# Side-chain swaps in a nanobody against Entamoeba riboflavin kinase

Target, riboflavin kinase from Entamoeba: MQTTIKGNVVKGFQRGRTIGYPTANINPTIELEQGVYYGQVKLMGKVYHAAISVGKNPTFCLKNIVVEVHIFEQFKDEFYGEEIEVKIMKFLRGMKKVNGIDELKKMISNDCNIIENEIIPNTPLINITDF

Starting nanobody (numbered sequentially, without an antibody scheme): EVQLVESGGGLVQAGGSLRLSCAASGFTISIFDAYWYRQAPGKEREWVAAITSGGITNYADSVKGRFTISRDNSKNTVYLQMNSLKPEDTAVYYCNVHLQLFGVTGPPYWGQGTQVTVSS

Predicted starting complex, target first:
Amino acid sequence: MQTTIKGNVVKGFQRGRTIGYPTANINPTIELEQGVYYGQVKLMGKVYHAAISVGKNPTFCLKNIVVEVHIFEQFKDEFYGEEIEVKIMKFLRGMKKVNGIDELKKMISNDCNIIENEIIPNTPLINITDF
Amino acid sequence: EVQLVESGGGLVQAGGSLRLSCAASGFTISIFDAYWYRQAPGKEREWVAAITSGGITNYADSVKGRFTISRDNSKNTVYLQMNSLKPEDTAVYYCNVHLQLFGVTGPPYWGQGTQVTVSS
Repeated sequence: MQTTIKGNVVKGFQRGRTIGYPTANINPTIELEQGVYYGQVKLMGKVYHAAISVGKNPTFCLKNIVVEVHIFEQFKDEFYGEEIEVKIMKFLRGMKKVNGIDELKKMISNDCNIIENEIIPNTPLINITDF
Repeated sequence: EVQLVESGGGLVQAGGSLRLSCAASGFTISIFDAYWYRQAPGKEREWVAAITSGGITNYADSVKGRFTISRDNSKNTVYLQMNSLKPEDTAVYYCNVHLQLFGVTGPPYWGQGTQVTVSS
């Protein structure tokens, strides 16, 4: 099933930037299986490859759905408030628990390596006019 | 070695104040959401306050307006300022941290607790 999420980039908890995997965060109202996906995003008139995670905040005081998007592109400027459209294309894995921060970084790095080395080379970007 | 160590507990008269500290060693607390819990004798552990890595706070109704959770990432420490203390605040206070990022959840870390006793 093809799923599209649309929203505005919000400033998240900044933890992704601190550990070397910056994310653009979106607070959507959709229902989707929790996990990590490959997809593509339209942002500021361009289409990019992306890794997307869909989950609920585990903090009992924050029960919202959180979508974290890691775009495979280097940006010079922050783009909070910009409209972003996300197409969810391929499920990679479910949510995982690990025993430390180094293992957490390794798992995220492995997700990115799979996308960069196995998916992106075989998956052309959707034309902006067809997005 | 990963540790959370609470300090600052003690005996205080009702109406008094205490400041609890939760110092992290062996890891960087700044990317974690942090929590204070307490457990009185013969009762279940109850949540008191939370602060996200981004600084958003929330409190149990029983402590709103009296307790303040804060963080100082430069000192790798989370605090609980407790004002207008009541005898019913008497408990062992525990610090707890959680991390979830990009579909991965790290282990929760817990401190060993610090005793707060409020006399009437």

All structures and binding changes described here were computational predictions, not experimental observations.

## p.Tyr35Val and p.Phe102Val

Relative to the starting nanobody, p.Tyr35Val with p.Phe102Val weakened the predicted association with the target. In CDR1, Tyr35 had hydrogen-bonded to target Thr59 and rested on Phe60. In CDR3, Phe102 had filled a pocket lined by target Thr23, Ala51, Ser53, Glu68, His70 and Ile108. The mutant could not be placed reliably, but valine was plausibly too short for one or both jobs.

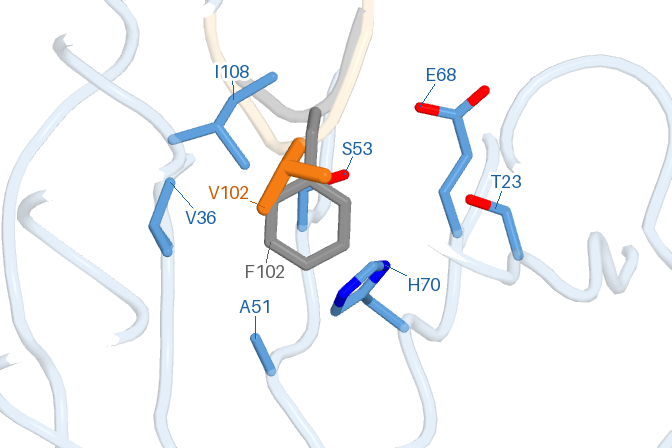
The p.Phe102Val swap near target Thr23, Ala51, His70 and Ile108, with the old side chain gray, the new one orange and target residues blue. Here and below, any dashes link polar atoms that lie close in one sampled model; a bond that most other predictions lack is treated as absent in the text.

## p.Leu101Gly, p.Thr105Pro and p.Gly106Leu

For p.Leu101Gly, p.Thr105Pro and p.Gly106Leu together, the computed verdict on binding was strongly unfavorable. No dependable structure emerged for this CDR3 mutant. Glycine removed a side chain that had lain against target Arg15, Gly16, Ile19 and Ile108. Proline lacks an amide hydrogen, so it may have disrupted the backbone hydrogen bonds from position 105 to target Lys96 and Val98. The effect of replacing Gly106, which had only grazed the target, could not be separated.

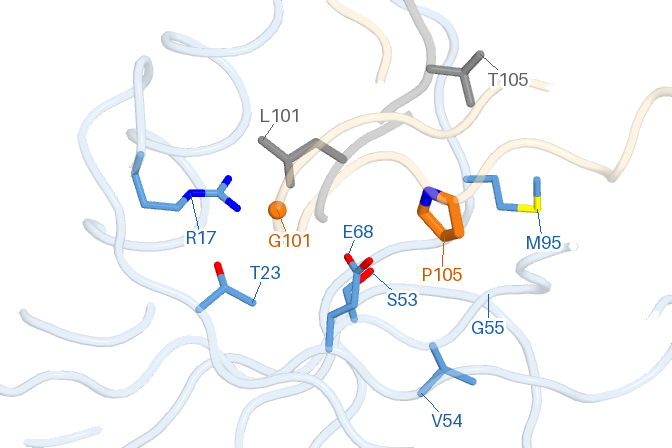
The p.Leu101Gly and p.Thr105Pro swaps, with target Thr23, Ser53, Glu68 and Met95.

## p.Asn58Gly and p.Pro107Trp

Combining p.Asn58Gly with p.Pro107Trp made predicted binding weaker. In CDR2, glycine gave up asparagine's contact with target Cys61. In CDR3, proline had touched target Asn99 and Gly100, whereas the bulkier tryptophan kept only Asn99. Either loss, or greater loop flexibility, could have contributed.

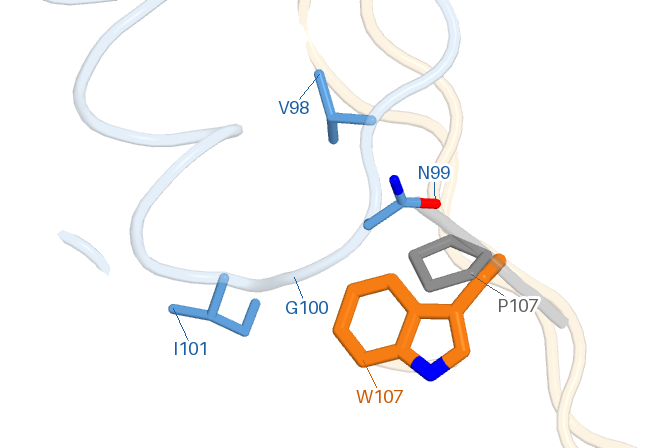
The p.Pro107Trp swap beside target Val98, Asn99, Gly100 and Ile101.

## p.Gly106Leu

The predicted affinity of the p.Gly106Leu mutant, set against the starting nanobody, came out ahead. Where glycine had scarcely reached the target, leucine settled against its Val98, Gly100 and Leu104, at the junction of a loop and a helix. Covering this nonpolar patch probably supplied the gain, and suggested that leucine had not caused the earlier triple mutant's setback. This mutant became the current lead.

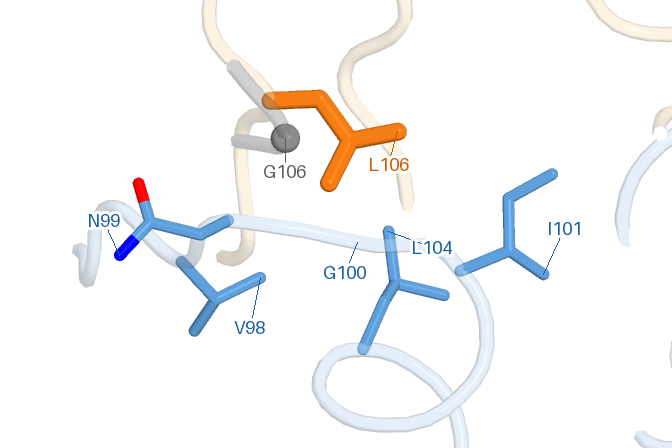
The p.Gly106Leu swap beside target Val98, Gly100 and Leu104.

## p.Leu101Arg and p.Thr105Pro

Modelled binding after p.Leu101Arg and p.Thr105Pro was greatly reduced, and the complex could not be reliably positioned. Arginine brought a positive charge to a site bordered by target Arg15 and the nonpolar Ile19 and Ile108. Proline again threatened the backbone pairing with target Lys96 and Val98. It was a suspect common to both large losses, although never tested alone.

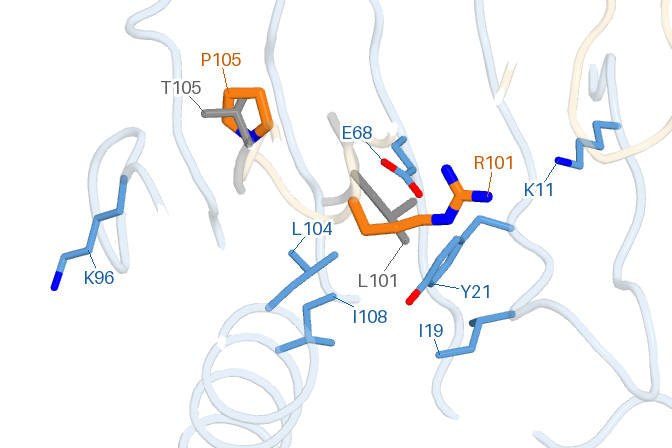
The p.Leu101Arg and p.Thr105Pro swaps, with target Ile19, Glu68, Lys96 and Ile108.

## p.Ile31Leu

The p.Ile31Leu swap seemed to leave predicted affinity intact. Like isoleucine, leucine at this CDR1 position lay against target Arg15 and Thr18 and kept a backbone hydrogen bond to Arg15. It also reached target Ile19, to no evident benefit, so the lead retained isoleucine.

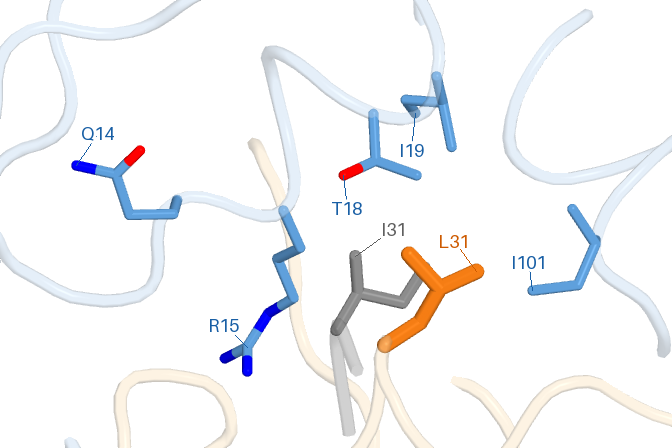
The p.Ile31Leu swap beside target Arg15, Thr18 and Ile19.

## p.Thr28Asn, p.Ile56Val and p.Tyr109Thr

Relative to the current lead, p.Thr28Asn, p.Ile56Val and p.Tyr109Thr did not appreciably alter the predicted association. Positions 28 in CDR1 and 56 in CDR2 had no lasting target contact before or after. In CDR3, threonine lost only tyrosine's glancing touch on target Asn99, Gly100 and Ile101. These positions appeared peripheral, and the swaps were not kept.

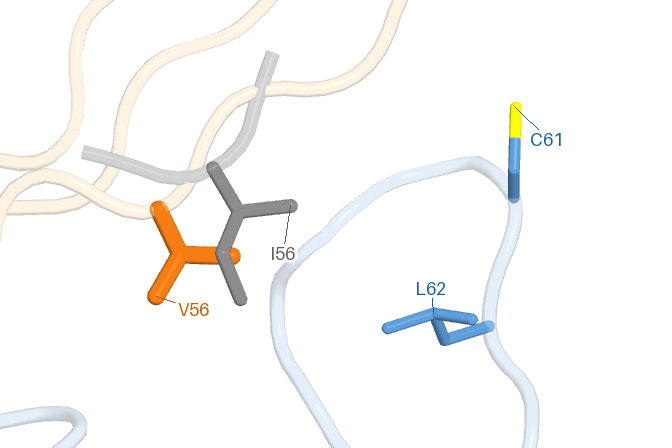
The p.Ile56Val swap, with target Cys61 and Leu62.

## p.Asn58Ile and p.Leu101Val

For p.Asn58Ile with p.Leu101Val, the computed binding verdict was neutral. Isoleucine turned a marginal CDR2 contact into packing against target Cys61 and Leu62. Valine kept target Arg15 and Ile19 and picked up Leu104, but lost Gly16 and Ile108. The swaps may have offset each other or simply been tolerated, and neither was retained.

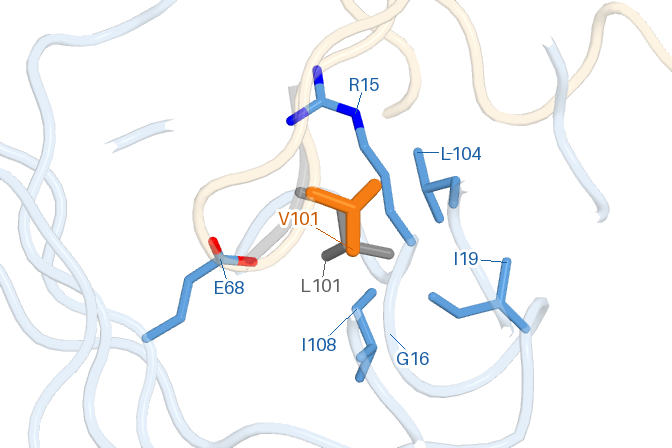
The p.Leu101Val swap among target Arg15, Ile19, Leu104 and Ile108.

## p.Leu101Trp and p.Phe102Tyr

Together, p.Leu101Trp and p.Phe102Tyr made modelled binding weaker. Tryptophan extended to target Tyr21 and Leu104 and hydrogen-bonded to Glu68. Tyrosine gained a hydrogen bond to the backbone of target Ala51, but lost phenylalanine's packing against Ile52 and Glu68 and its backbone bond to Glu68. Enlarging both neighbors may have crowded the pocket, and burying polar groups can cost more than their hydrogen bonds repay.

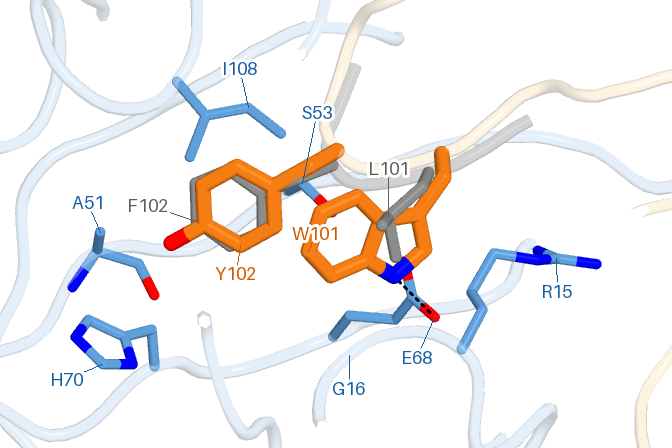
The p.Phe102Tyr and p.Leu101Trp swaps, with target Arg15, Ala51, Glu68 and His70.

## p.Tyr109Arg

The predicted affinity of the p.Tyr109Arg mutant came out even with the current lead. Tyrosine had only skimmed the target around Asn99, and arginine did much the same. A charge was presumably tolerated because it could remain in water at the rim. Tyrosine stayed in the lead.

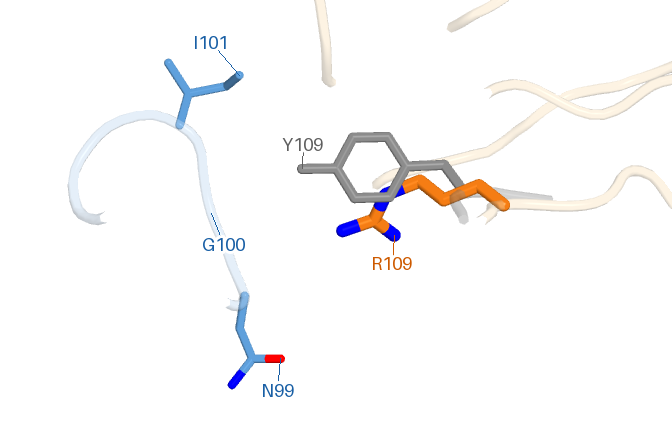
The p.Tyr109Arg swap near target Asn99, Gly100 and Ile101.

## p.Leu101Phe and p.Thr105Ile

Computed binding after p.Leu101Phe and p.Thr105Ile was improved. Phenylalanine preserved leucine's contacts and added target Tyr21, Thr23, Glu68 and Leu104, apparently filling the site without tryptophan's extra bulk or polar nitrogen. Isoleucine, β-branched like threonine, maintained the backbone bonds to target Lys96 and Val98 while packing against Met95 and Lys97. Either swap could have driven the gain, and both entered the current lead.

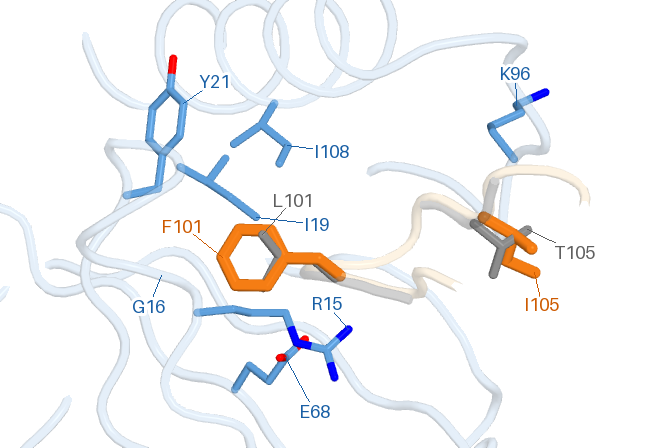
The p.Leu101Phe and p.Thr105Ile swaps, with target Ile19, Tyr21, Lys96 and Ile108.

## p.Thr28Asp, p.His98Arg and p.Phe102Met

The combination of p.Thr28Asp, p.His98Arg and p.Phe102Met seemed to enhance predicted affinity. Asp28 in CDR1 and Arg98 in CDR3 just brushed target Thr18 and Thr59, respectively, where their predecessors had made no stable contact. Methionine lost target Val36 and Ile52 but kept the rest of the pocket and the backbone bonds to Glu68 and Arg93. Its flexibility may have suited the space beside the nanobody's Phe101, though the contacts did not clearly explain the gain. All three swaps were carried forward.

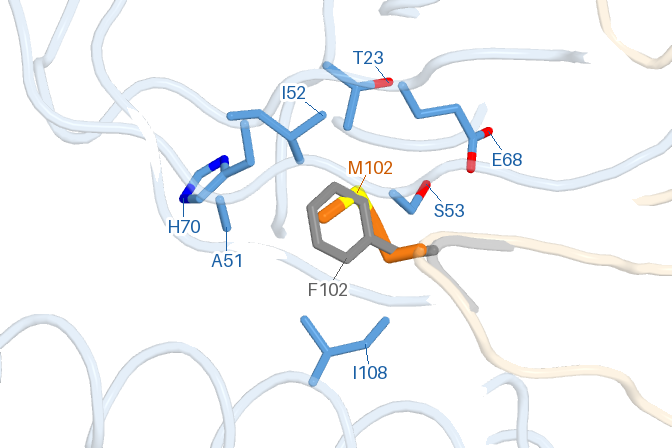
The p.Phe102Met swap among target Thr23, Ala51, Glu68, His70 and Ile108.

## p.Leu99Gly

Relative to the current lead, p.Leu99Gly weakened the predicted association. This CDR3 leucine had lain between target Arg15 and Leu104, and glycine held neither. The salt bridge from the nanobody's Asp33 to target Arg15 also disappeared, as did some packing by Ile31 in CDR1. Leucine therefore probably supported its neighbors as well as covering nonpolar surface.

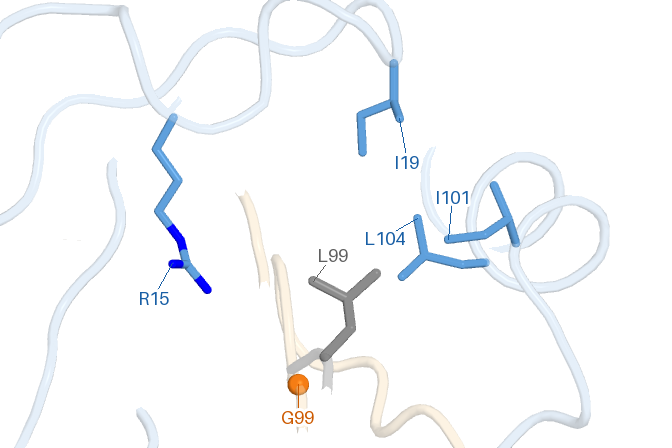
The p.Leu99Gly swap near target Arg15, Ile19, Ile101 and Leu104.

## p.Gly54Asp

For p.Gly54Asp, the computed binding verdict was neutral. This CDR2 position exchanged a faint contact with target Gln14 for packing against Gly12. The carboxylate formed no salt bridge, which may explain why it added nothing, and the lead kept glycine.

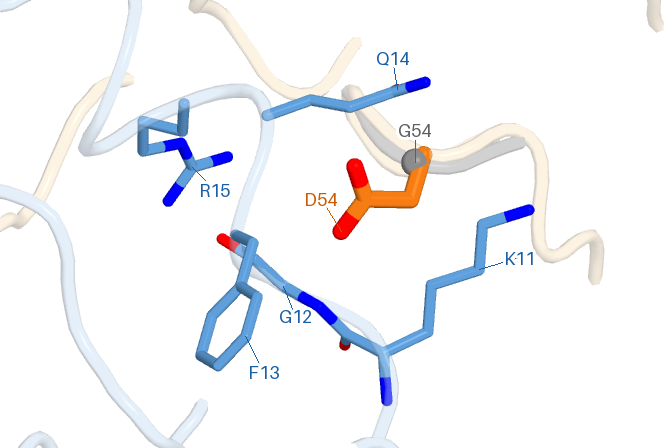
The p.Gly54Asp swap beside target Lys11, Gly12 and Gln14.

## p.Leu106Phe

The p.Leu106Phe swap made predicted binding weaker. Leucine had rested on target Gly100 and Leu104, whereas the ring spread along Val98 to Ile101 and left Leu104. The nanobody's Phe101 lost its hold on that same target leucine. As both glycine and phenylalanine fared worse than leucine here, shape apparently mattered more than size.

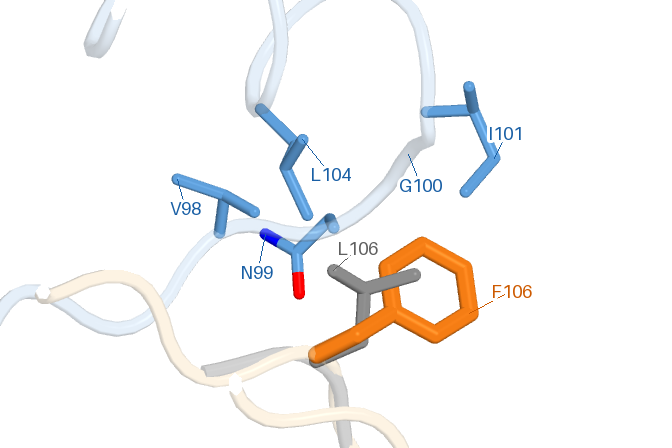
The p.Leu106Phe swap beside target Val98, Asn99, Gly100, Ile101 and Leu104.

## p.Thr52Phe and p.Leu99Asp

The predicted affinity of the mutant carrying p.Thr52Phe and p.Leu99Asp came out far behind the current lead. In CDR2, position 52 shifted from target Phe60 to Thr59, and the nanobody's Tyr35, Ala50 and Asn58 also lost Phe60. Aspartate formed a salt bridge with target Arg15 but abandoned Leu104. The new ion pair evidently could not make up for the lost packing, though the blame could not be divided between the swaps.

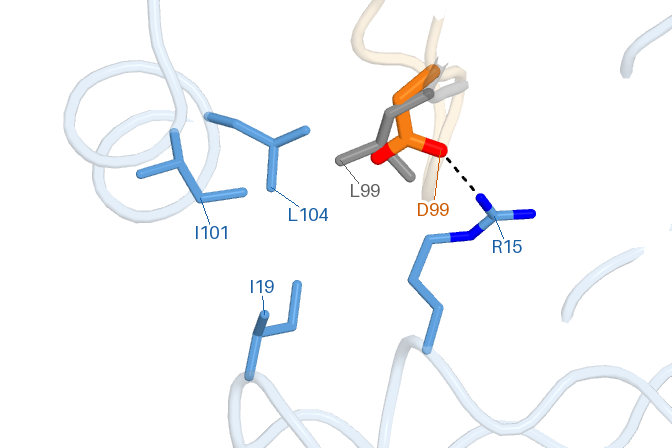
The p.Leu99Asp swap near target Arg15, Ile19, Ile101 and Leu104.

## p.Ser53Thr and p.Gly54Asp

Modelled binding after p.Ser53Thr and p.Gly54Asp was essentially unchanged. In CDR2, threonine lost serine's hydrogen bond to target Arg15, while aspartate again lay against target Gly12. Since p.Gly54Asp alone had been neutral, that hydrogen bond was probably dispensable. Neither swap was kept.

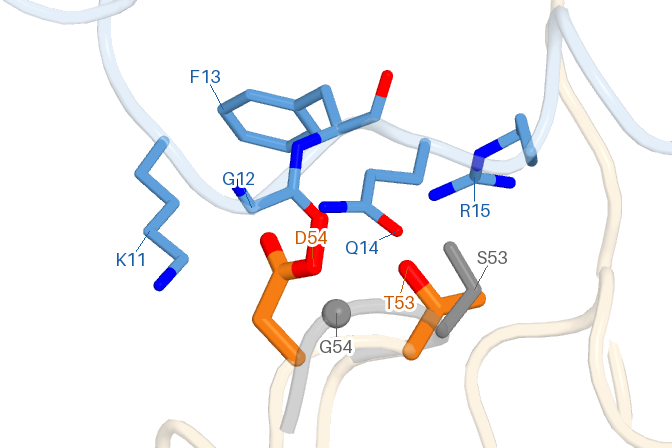
The p.Gly54Asp and p.Ser53Thr swaps beside target Gly12, Gln14 and Arg15.

## p.Ile31Met and p.Leu99Asn

Pairing p.Ile31Met with p.Leu99Asn seemed to diminish predicted affinity sharply. Methionine still covered target Arg15, Thr18 and Ile19, but lost Ile101 and the backbone bond to Arg15. Asparagine hydrogen-bonded to target Arg15 in place of leucine's packing against Arg15 and Leu104. Methionine may have contributed, but every replacement of the nanobody's Leu99 had lost target Leu104 and accompanied a decline, suggesting a need for nonpolar bulk there.

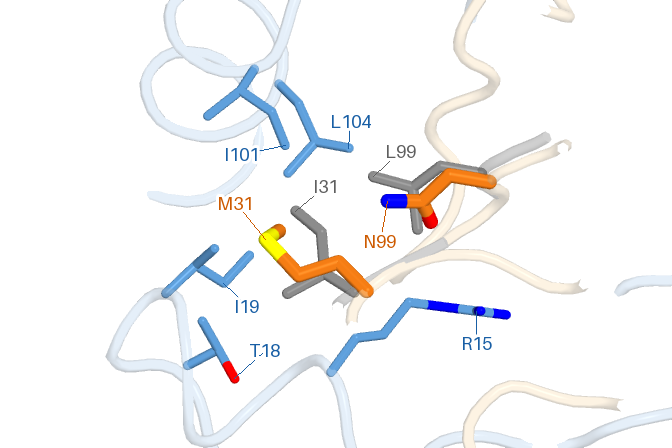
The p.Ile31Met and p.Leu99Asn swaps, with target Arg15, Thr18, Ile19, Ile101 and Leu104.

## The final design

The best design carried p.Thr28Asp, p.His98Arg, p.Leu101Phe, p.Phe102Met, p.Thr105Ile and p.Gly106Leu. It was predicted to bind far better than the starting nanobody, with a confidently modelled interface.

Final sequence: EVQLVESGGGLVQAGGSLRLSCAASGFDISIFDAYWYRQAPGKEREWVAAITSGGITNYADSVKGRFTISRDNSKNTVYLQMNSLKPEDTAVYYCNVRLQFMGVILPPYWGQGTQVTVSS

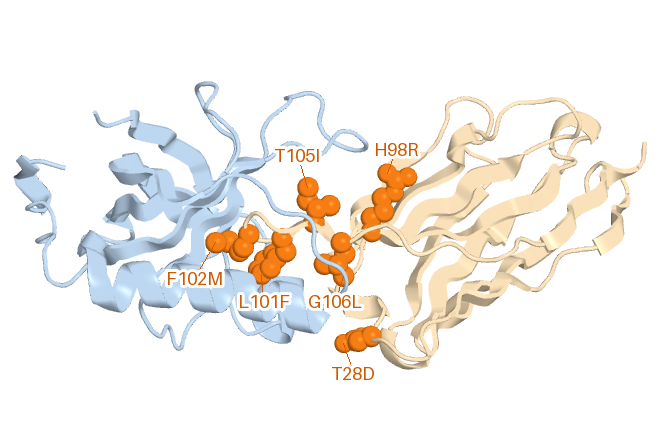
The final complex, with the target pale blue, the nanobody pale orange and side chains that differ from the start as orange spheres.

## What the target wanted from a binder

The predictions favored a largely nonpolar CDR3 with well-fitted side chains. Leucine was preferred at nanobody positions 99 and 106, both against target Leu104. Phe101 between the target's helices and Met102 in the pocket around target Ala51, His70 and Ile108 belonged to the best combination, though neither was tested alone. So did Ile105, which added packing while preserving the backbone hydrogen bonds that nanobody residues 102, 103 and 105 made with target Glu68, Arg93, Lys96 and Val98.

Outside CDR3, the favored design held target Arg15 with an aliphatic residue at 31 and a salt bridge from Asp33, and surrounded target Phe60 with Tyr35, Ala50, Thr52 and Asn58. Nanobody positions 28, 54, 56 and 109 appeared tolerant.

The predictions disfavored glycine at 99 and phenylalanine at 106. They also argued against mutants carrying proline at 105, a polar residue at 99, glycine or arginine at 101, valines at both 35 and 102, or tryptophan at 101 beside tyrosine at 102, although these were seen only in combinations. Overall, they favored close nonpolar packing and intact backbone pairing over added side-chain hydrogen bonds or salt bridges.